The target is the Tol-pal system-associated acyl-CoA thioesterase from Gammaproteobacteria.

Target sequence: MKQGEEFSFPLRVYIEDTDAGGIVYYVNYLKFMERARTEYMRVLGYGKDYIFNNDLMFVVRHVAVEYQAPAQLDDELRATAQISDLRGASMTFSQQVCRGDEVLARGDVRIACVDRNTVKPRRMPRDMVARLSGGE

Starting minibinder sequence: SEARKRRQRAAGERIANYLARKYGLTEGERIQAAYIAFYIAAGKVDLDKFRERVKTPKNDQQRKMFEDLADSAERYILENQ

This is the structural model for those sequences.
Amino acid sequence: MKQGEEFSFPLRVYIEDTDAGGIVYYVNYLKFMERARTEYMRVLGYGKDYIFNNDLMFVVRHVAVEYQAPAQLDDELRATAQISDLRGASMTFSQQVCRGDEVLARGDVRIACVDRNTVKPRRMPRDMVARLSGGE
Amino acid sequence: SEARKRRQRAAGERIANYLARKYGLTEGERIQAAYIAFYIAAGKVDLDKFRERVKTPKNDQQRKMFEDLADSAERYILENQ
């Protein structure tokens, strides 16, 4: 997957995601976006084992979400992830939750890379930055 | 238009504040109600389908709150031509 390419993760709205009227709770869009980021990294080879073996931890530093239309019970959605800014110890994702071509919510999420043991800022491994920048 | 969206969002907040006081909503419940009311006012939620879904038994107070939400949003729509 090339740098800046938009990743898309399919999901379905289940009853536990919704209120009594079948409308997704606004906080659950953050959950959907987090899943998309997790699966994006996994597809590139940066799943749980890689993160653990390299003593990495990724921490959300900032989230901004604009809610535009509701997701509802039993909707089939796509949660997207695309890197909009990549630094040595941080990255920013541009994300959407969509139903087909309709954008339901937009998010900008800033992630810091920290050492799992000290929780202090840490550079991402060079191979990770290369892969996220352009597939190298 | 942006002005119309601002009015619809403001109406959603007013409806949510009314419901929060009447039914003792948590802040999260109030925020969710505000979005639902906005969605109904903006035509993003089908009002008839919403009314049918909230008839599902859970408890009387929650059902009444959502029915009141629907009534409140409908009144806003009718008054804003």

Every structure here is predicted, and every verdict on binding is computed from those structures rather than measured.

## Candidate 1: Y39->F

Against the running best, for now the starting design, the Y39->F variant ties on predicted affinity. On binder helix 2, Y39 rests against target A69 and P70. Phenylalanine keeps both and adds target Y67 and Q68, suggesting that the hydroxyl is dispensable. The starting design stays.

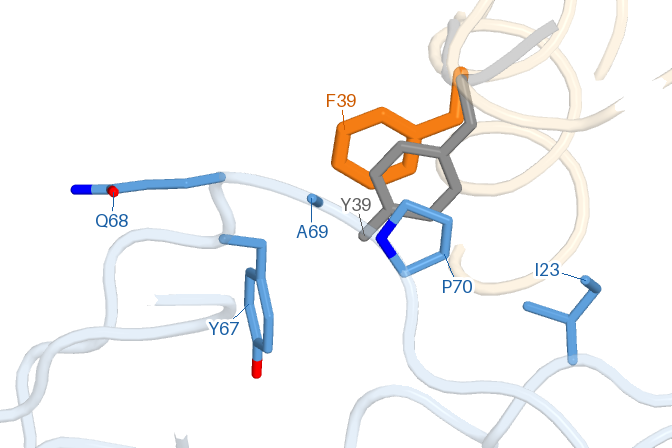
Y39->F, with the old side chain in gray, the new one in orange, and target I23 and Y67 to P70 in blue. Only one of the repeated predictions is pictured each time, with dashes for its possible hydrogen bonds; the text follows the consensus of the predictions, so the two can differ.

## Candidate 2: R53->T

As for R53->T, the binder is predicted to bind about as well as before. R53, on helix 3, touches target G21 and hydrogen bonds to target Q72. Threonine keeps only the G21 contact, so that bond seems to matter little. Arginine stays.

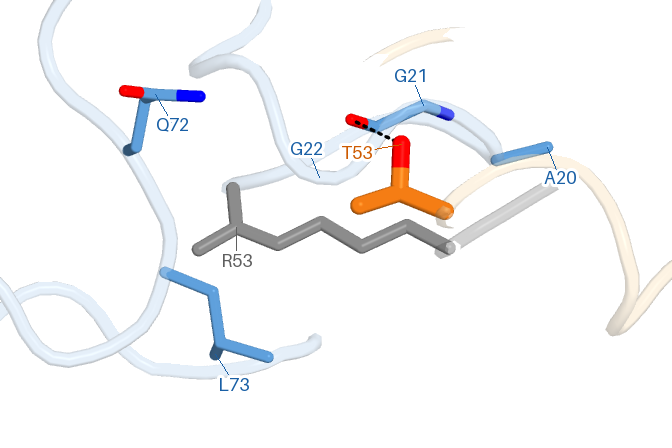
R53->T beside target A20, G21, G22 and Q72.

## Candidate 3: I36->Y

Introduce I36->Y and what you get is an improvement in predicted binding. From helix 2, isoleucine touches only target I23. Tyrosine lies against target D19, G21 and I23, and hydrogen bonds to D19 and the backbone of G21, G22 and I23. Glycines leave a loop's backbone accessible, which probably suits a flat ring with a polar tip. This becomes the running best.

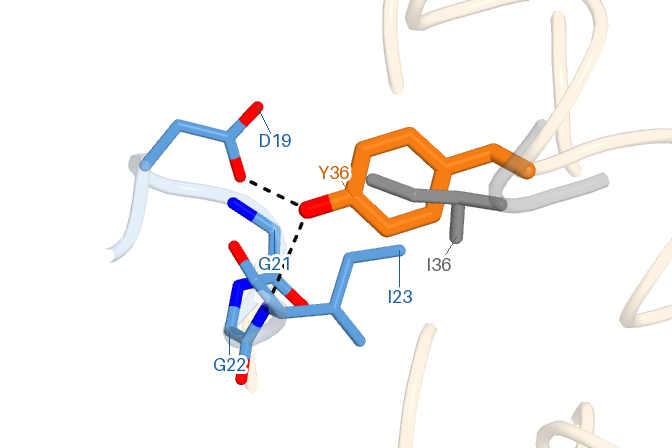
I36->Y beside target D19, G21, G22 and I23.

## Candidate 4: Q62->A

Against the running best, the Q62->A variant loses heavily on predicted affinity. Q62, on helix 4, only grazes target A20, yet the alanine variant cannot be placed reliably on the target. So faint a contact does not explain the loss. Glutamine stays.

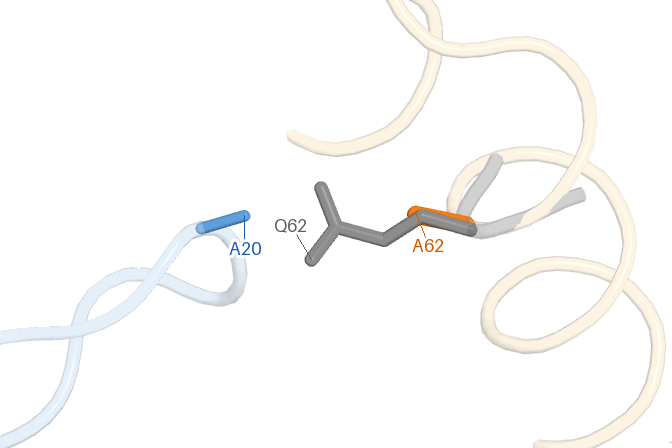
Q62->A laid onto the earlier design's pose, near target A20.

## Candidate 5: Y36->R

As for Y36->R, the binder ends up with worse predicted binding. Arginine could in principle pair with target D19, but no dependable bound arrangement emerges. A flexible, charged chain probably cannot reproduce the way tyrosine fits this loop, and Y36 is kept.

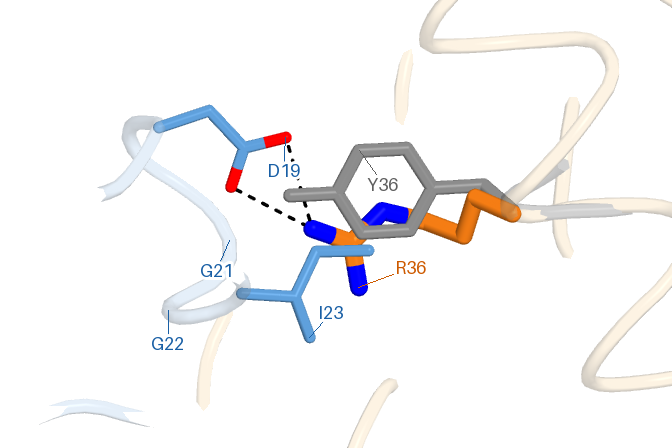
Y36->R beside target D19, G21, G22 and I23.

## Candidate 6: V45->A

Introduce V45->A and predicted binding declines steeply. V45 sits in a binder loop against target P70, and with alanine the binder's placement becomes uncertain. A lone methyl group may be too small to cover the proline ring. Valine stays.

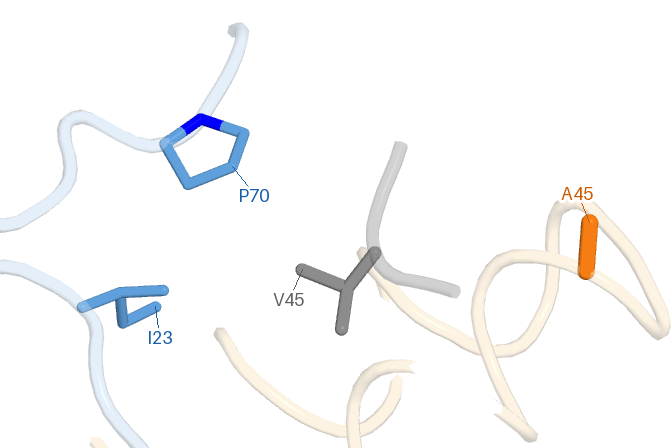
V45->A laid onto the earlier design's pose, near target I23 and P70.

## Candidate 7: R9->E

The R9->E variant ties with the running best on computed affinity. From helix 1, R9 forms a salt bridge with target E66 and a hydrogen bond to the backbone of target Y67. Glutamate holds neither, but binder K5 takes up a salt bridge with E66, which may compensate. The mutation is not carried forward.

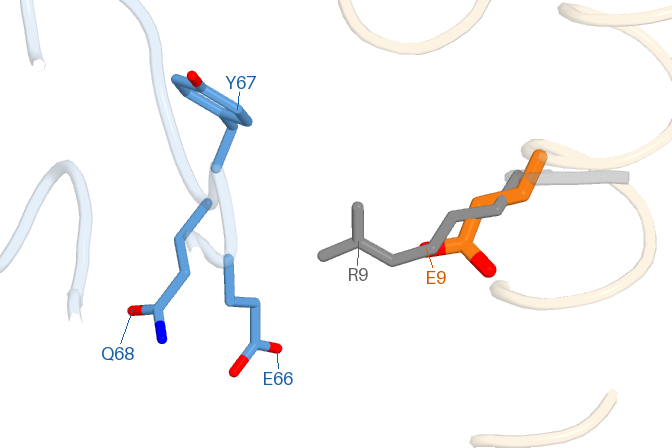
R9->E beside target E66, Y67 and Q68.

## Candidate 8: R53->S

With R53->S, the binder is expected to bind worse. In the running best, R53 lies against target G21 and G22 and hydrogen bonds to the G21 backbone, while serine leaves the complex poorly defined. Threonine was tolerated earlier, so either its extra methyl helps or this position matters more with binder Y36 present. R53 stays.

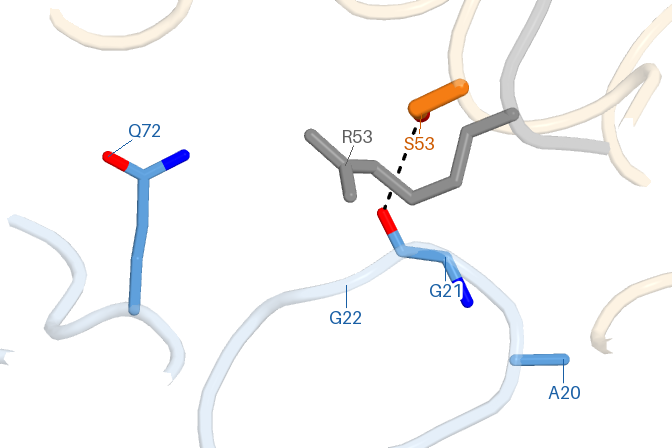
R53->S beside target A20, G21, G22 and Q72.

## Candidate 9: K44->V

Introduce K44->V and you get a decline in predicted binding. K44 leans on target A69 from a binder loop, and the valine variant has no trustworthy placement. A short, branched side chain may lack the reach or suit the loop poorly. Lysine is kept.

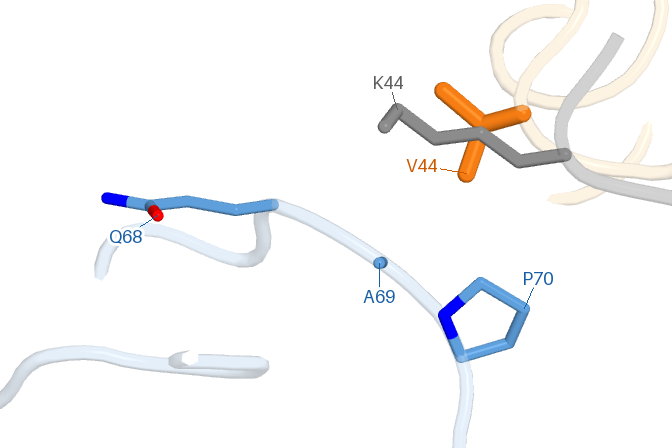
K44->V beside target Q68, A69 and P70.

## Candidate 10: F66->I

Against the running best, the F66->I variant loses badly on modelled affinity. The binder's F66, on helix 4, covers target G21, whereas with isoleucine it is unclear how the proteins meet. A flat ring plausibly fits over glycine better than a branched chain does. Phenylalanine stays.

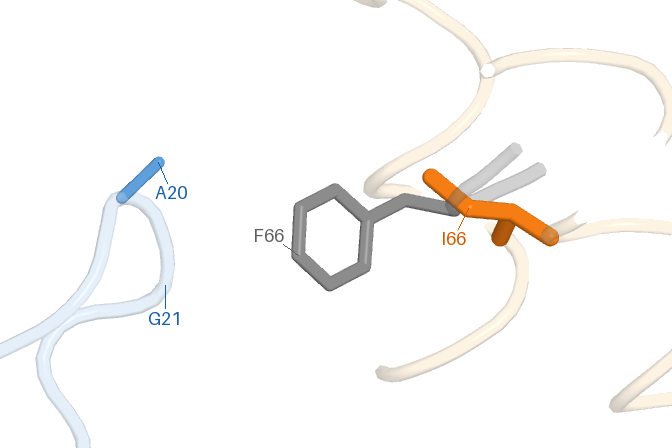
F66->I beside target A20 and G21.

## Candidate 11: Y35->L

As for Y35->L, the binder ends up with far better predicted binding. On helix 2, Y35 touches target Y26 and Y67. Leucine keeps only Y67, and binder K44 gains a salt bridge with target E102. The smaller side chain may let the helix settle more comfortably, though the contacts do not fully explain so large a gain. This is the new running best.

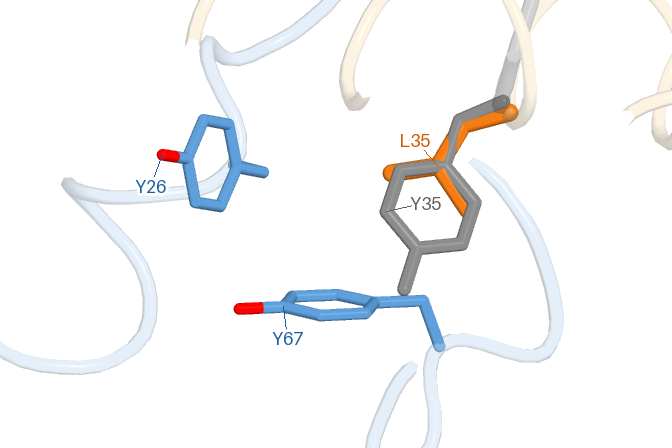
Y35->L beside target Y26 and Y67.

## Candidate 12: Q32->D

Introduce Q32->D and computed binding declines. Q32, on helix 2, hydrogen bonds to target D19 and the backbone of target V24 and Y26, while resting on target Y25. Aspartate keeps the Y25 contact but loses those bonds and sets a negative charge near D19, where repulsion is likely. Glutamine stays.

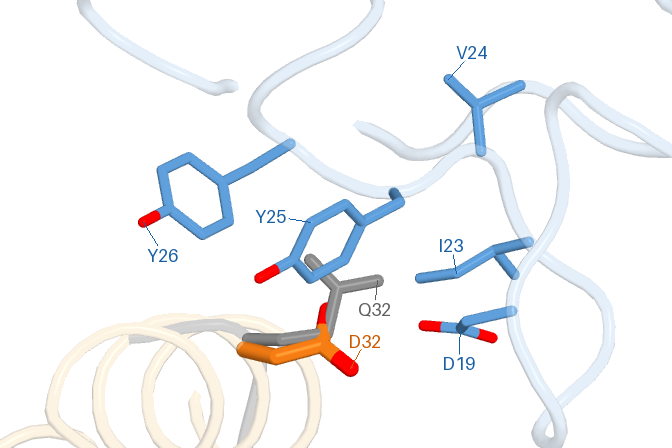
Q32->D beside target D19 and I23 to Y26.

## Candidate 13: K58->Y

The K58->Y variant loses to the running best on predicted affinity. K58 reaches target A20 from a binder loop, while tyrosine finds no lasting partner. The salt bridge between binder K44 and target E102 also disappears, and either loss could contribute. Lysine stays.

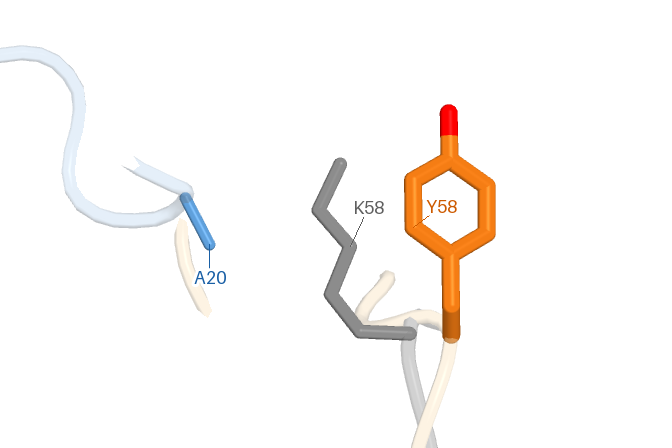
K58->Y near target A20.

## Candidate 14: Q32->T

As for Q32->T, the binder is predicted to bind far worse. Threonine only brushes target D19, Y25 and Y26, apparently too short to make glutamine's hydrogen bonds. Binder V45 also loses contact with target P70. The mutation is dropped.

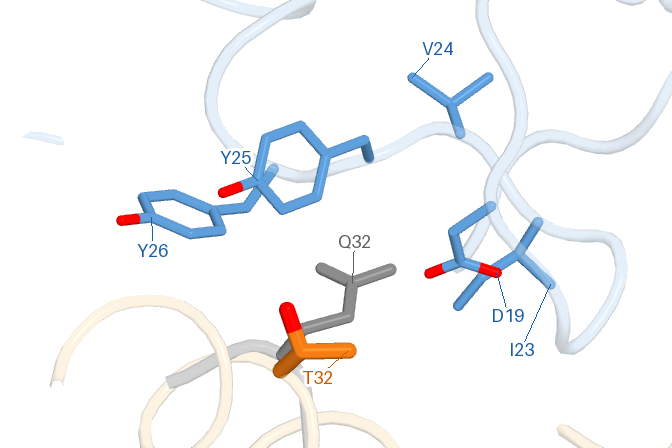
Q32->T beside target D19 and I23 to Y26.

## Candidate 15: Q32->E

Introduce Q32->E and the result is weaker predicted binding. Glutamate matches glutamine's length and still touches target Y25, but it replaces a hydrogen bond donor with a negative charge close to target D19. Binder Y36 also loses its bonds to the backbone of target G22 and I23. Length alone seems insufficient, and Q32 stays.

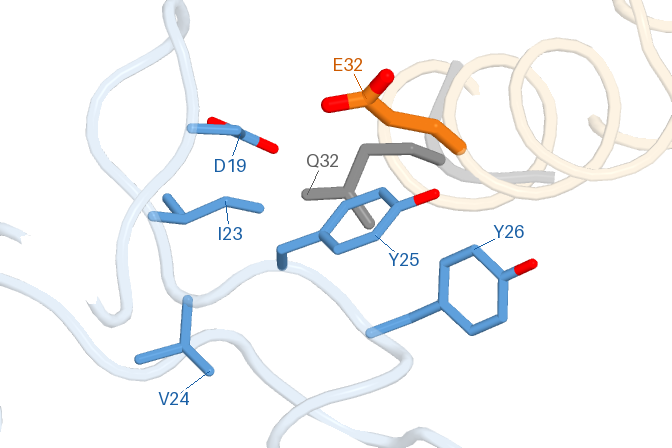
Q32->E beside target D19 and I23 to Y26.

## Candidate 16: F50->V

Against the running best, the F50->V variant loses on computed affinity. F50, on helix 3, just skims target G21, and valine makes no consistent contact. Binder Y36 loses its backbone bonds to target G22 and I23, and binder R53 slips off G22, so the ring may serve to brace its neighbors. F50 is kept.

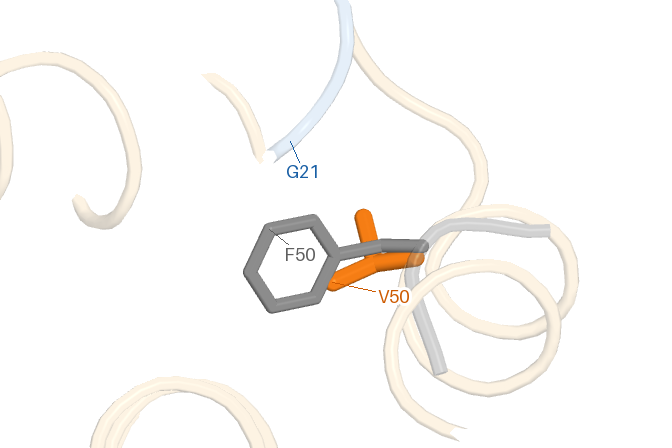
F50->V near target G21.

## Candidate 17: P57->I

With P57->I, the binder is expected to bind far better. Proline in this binder loop has no stable contact with the target, but isoleucine settles against target A20. Binder R53 also trades its contact with target G22 for a hydrogen bond to the A20 backbone. Added nonpolar contact and a less constrained loop could both help. This becomes the running best.

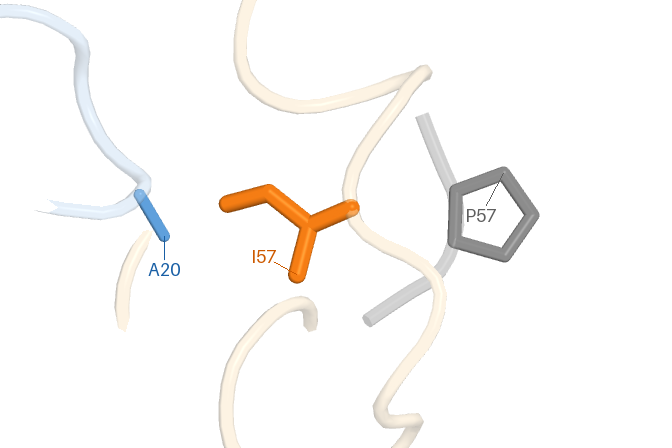
P57->I near target A20.

## Candidate 18: Q32->V

Introduce Q32->V and what you get is a sharp decline in predicted binding. Valine sits against target Y25 and Y26, but its side chain cannot hydrogen bond, and binder F66 loses touch with target G21. Nonpolar contact seems a poor substitute for the amide's bonds. Glutamine stays.

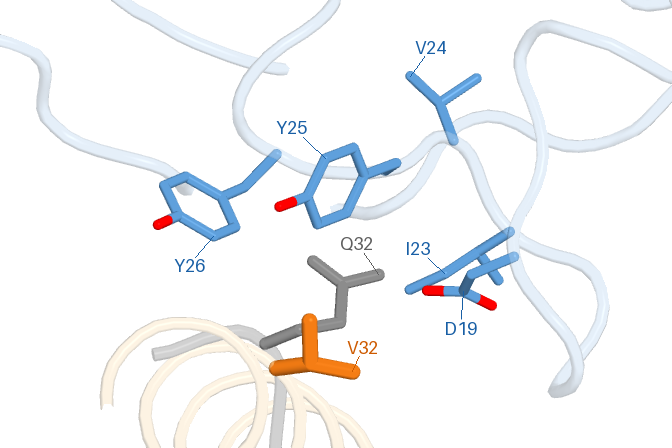
Q32->V beside target D19 and I23 to Y26.

## The overall best

The best design carries I36->Y, Y35->L and P57->I. Its interface is modelled with confidence, and it is predicted to bind far better than the start.

Final sequence: SEARKRRQRAAGERIANYLARKYGLTEGERIQAALYAFYIAAGKVDLDKFRERVKTIKNDQQRKMFEDLADSAERYILENQ

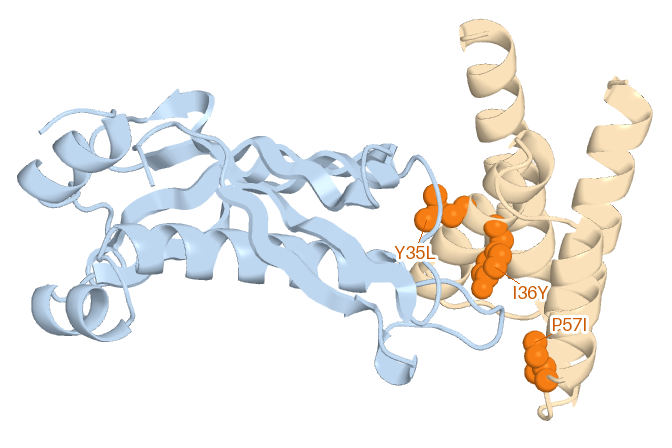
The whole final complex, with the target in pale blue, the binder in pale orange and the side chains that differ from the start as orange spheres.

## What this target wants

The predictions favor a binder whose helix 2 hydrogen bonds to the target stretch from D19 to Y26. Glutamine at binder position 32 and tyrosine at 36 each engage both target D19 and the nearby backbone. Around them, the preferred binder residues are isoleucine at 57 against target A20, phenylalanine at 66 and arginine at 53 against target G21, and phenylalanine at 50 as a likely brace.

Along target Y67 to P70, the predictions favor nonpolar contact: leucine over tyrosine at binder position 35, either tyrosine or phenylalanine at 39, lysine's long chain at 44 and valine at 45. Binder position 9 tolerates a charge reversal.

The changes to avoid are acidic or short, branched residues at binder position 32, arginine at 36, serine at 53, tyrosine at 58, and the smaller side chains tried at 44, 45, 50, 62 and 66. Light contact does not make a position free to change: binder F50 and Q62 hardly meet the target, yet trimming either lowers predicted binding.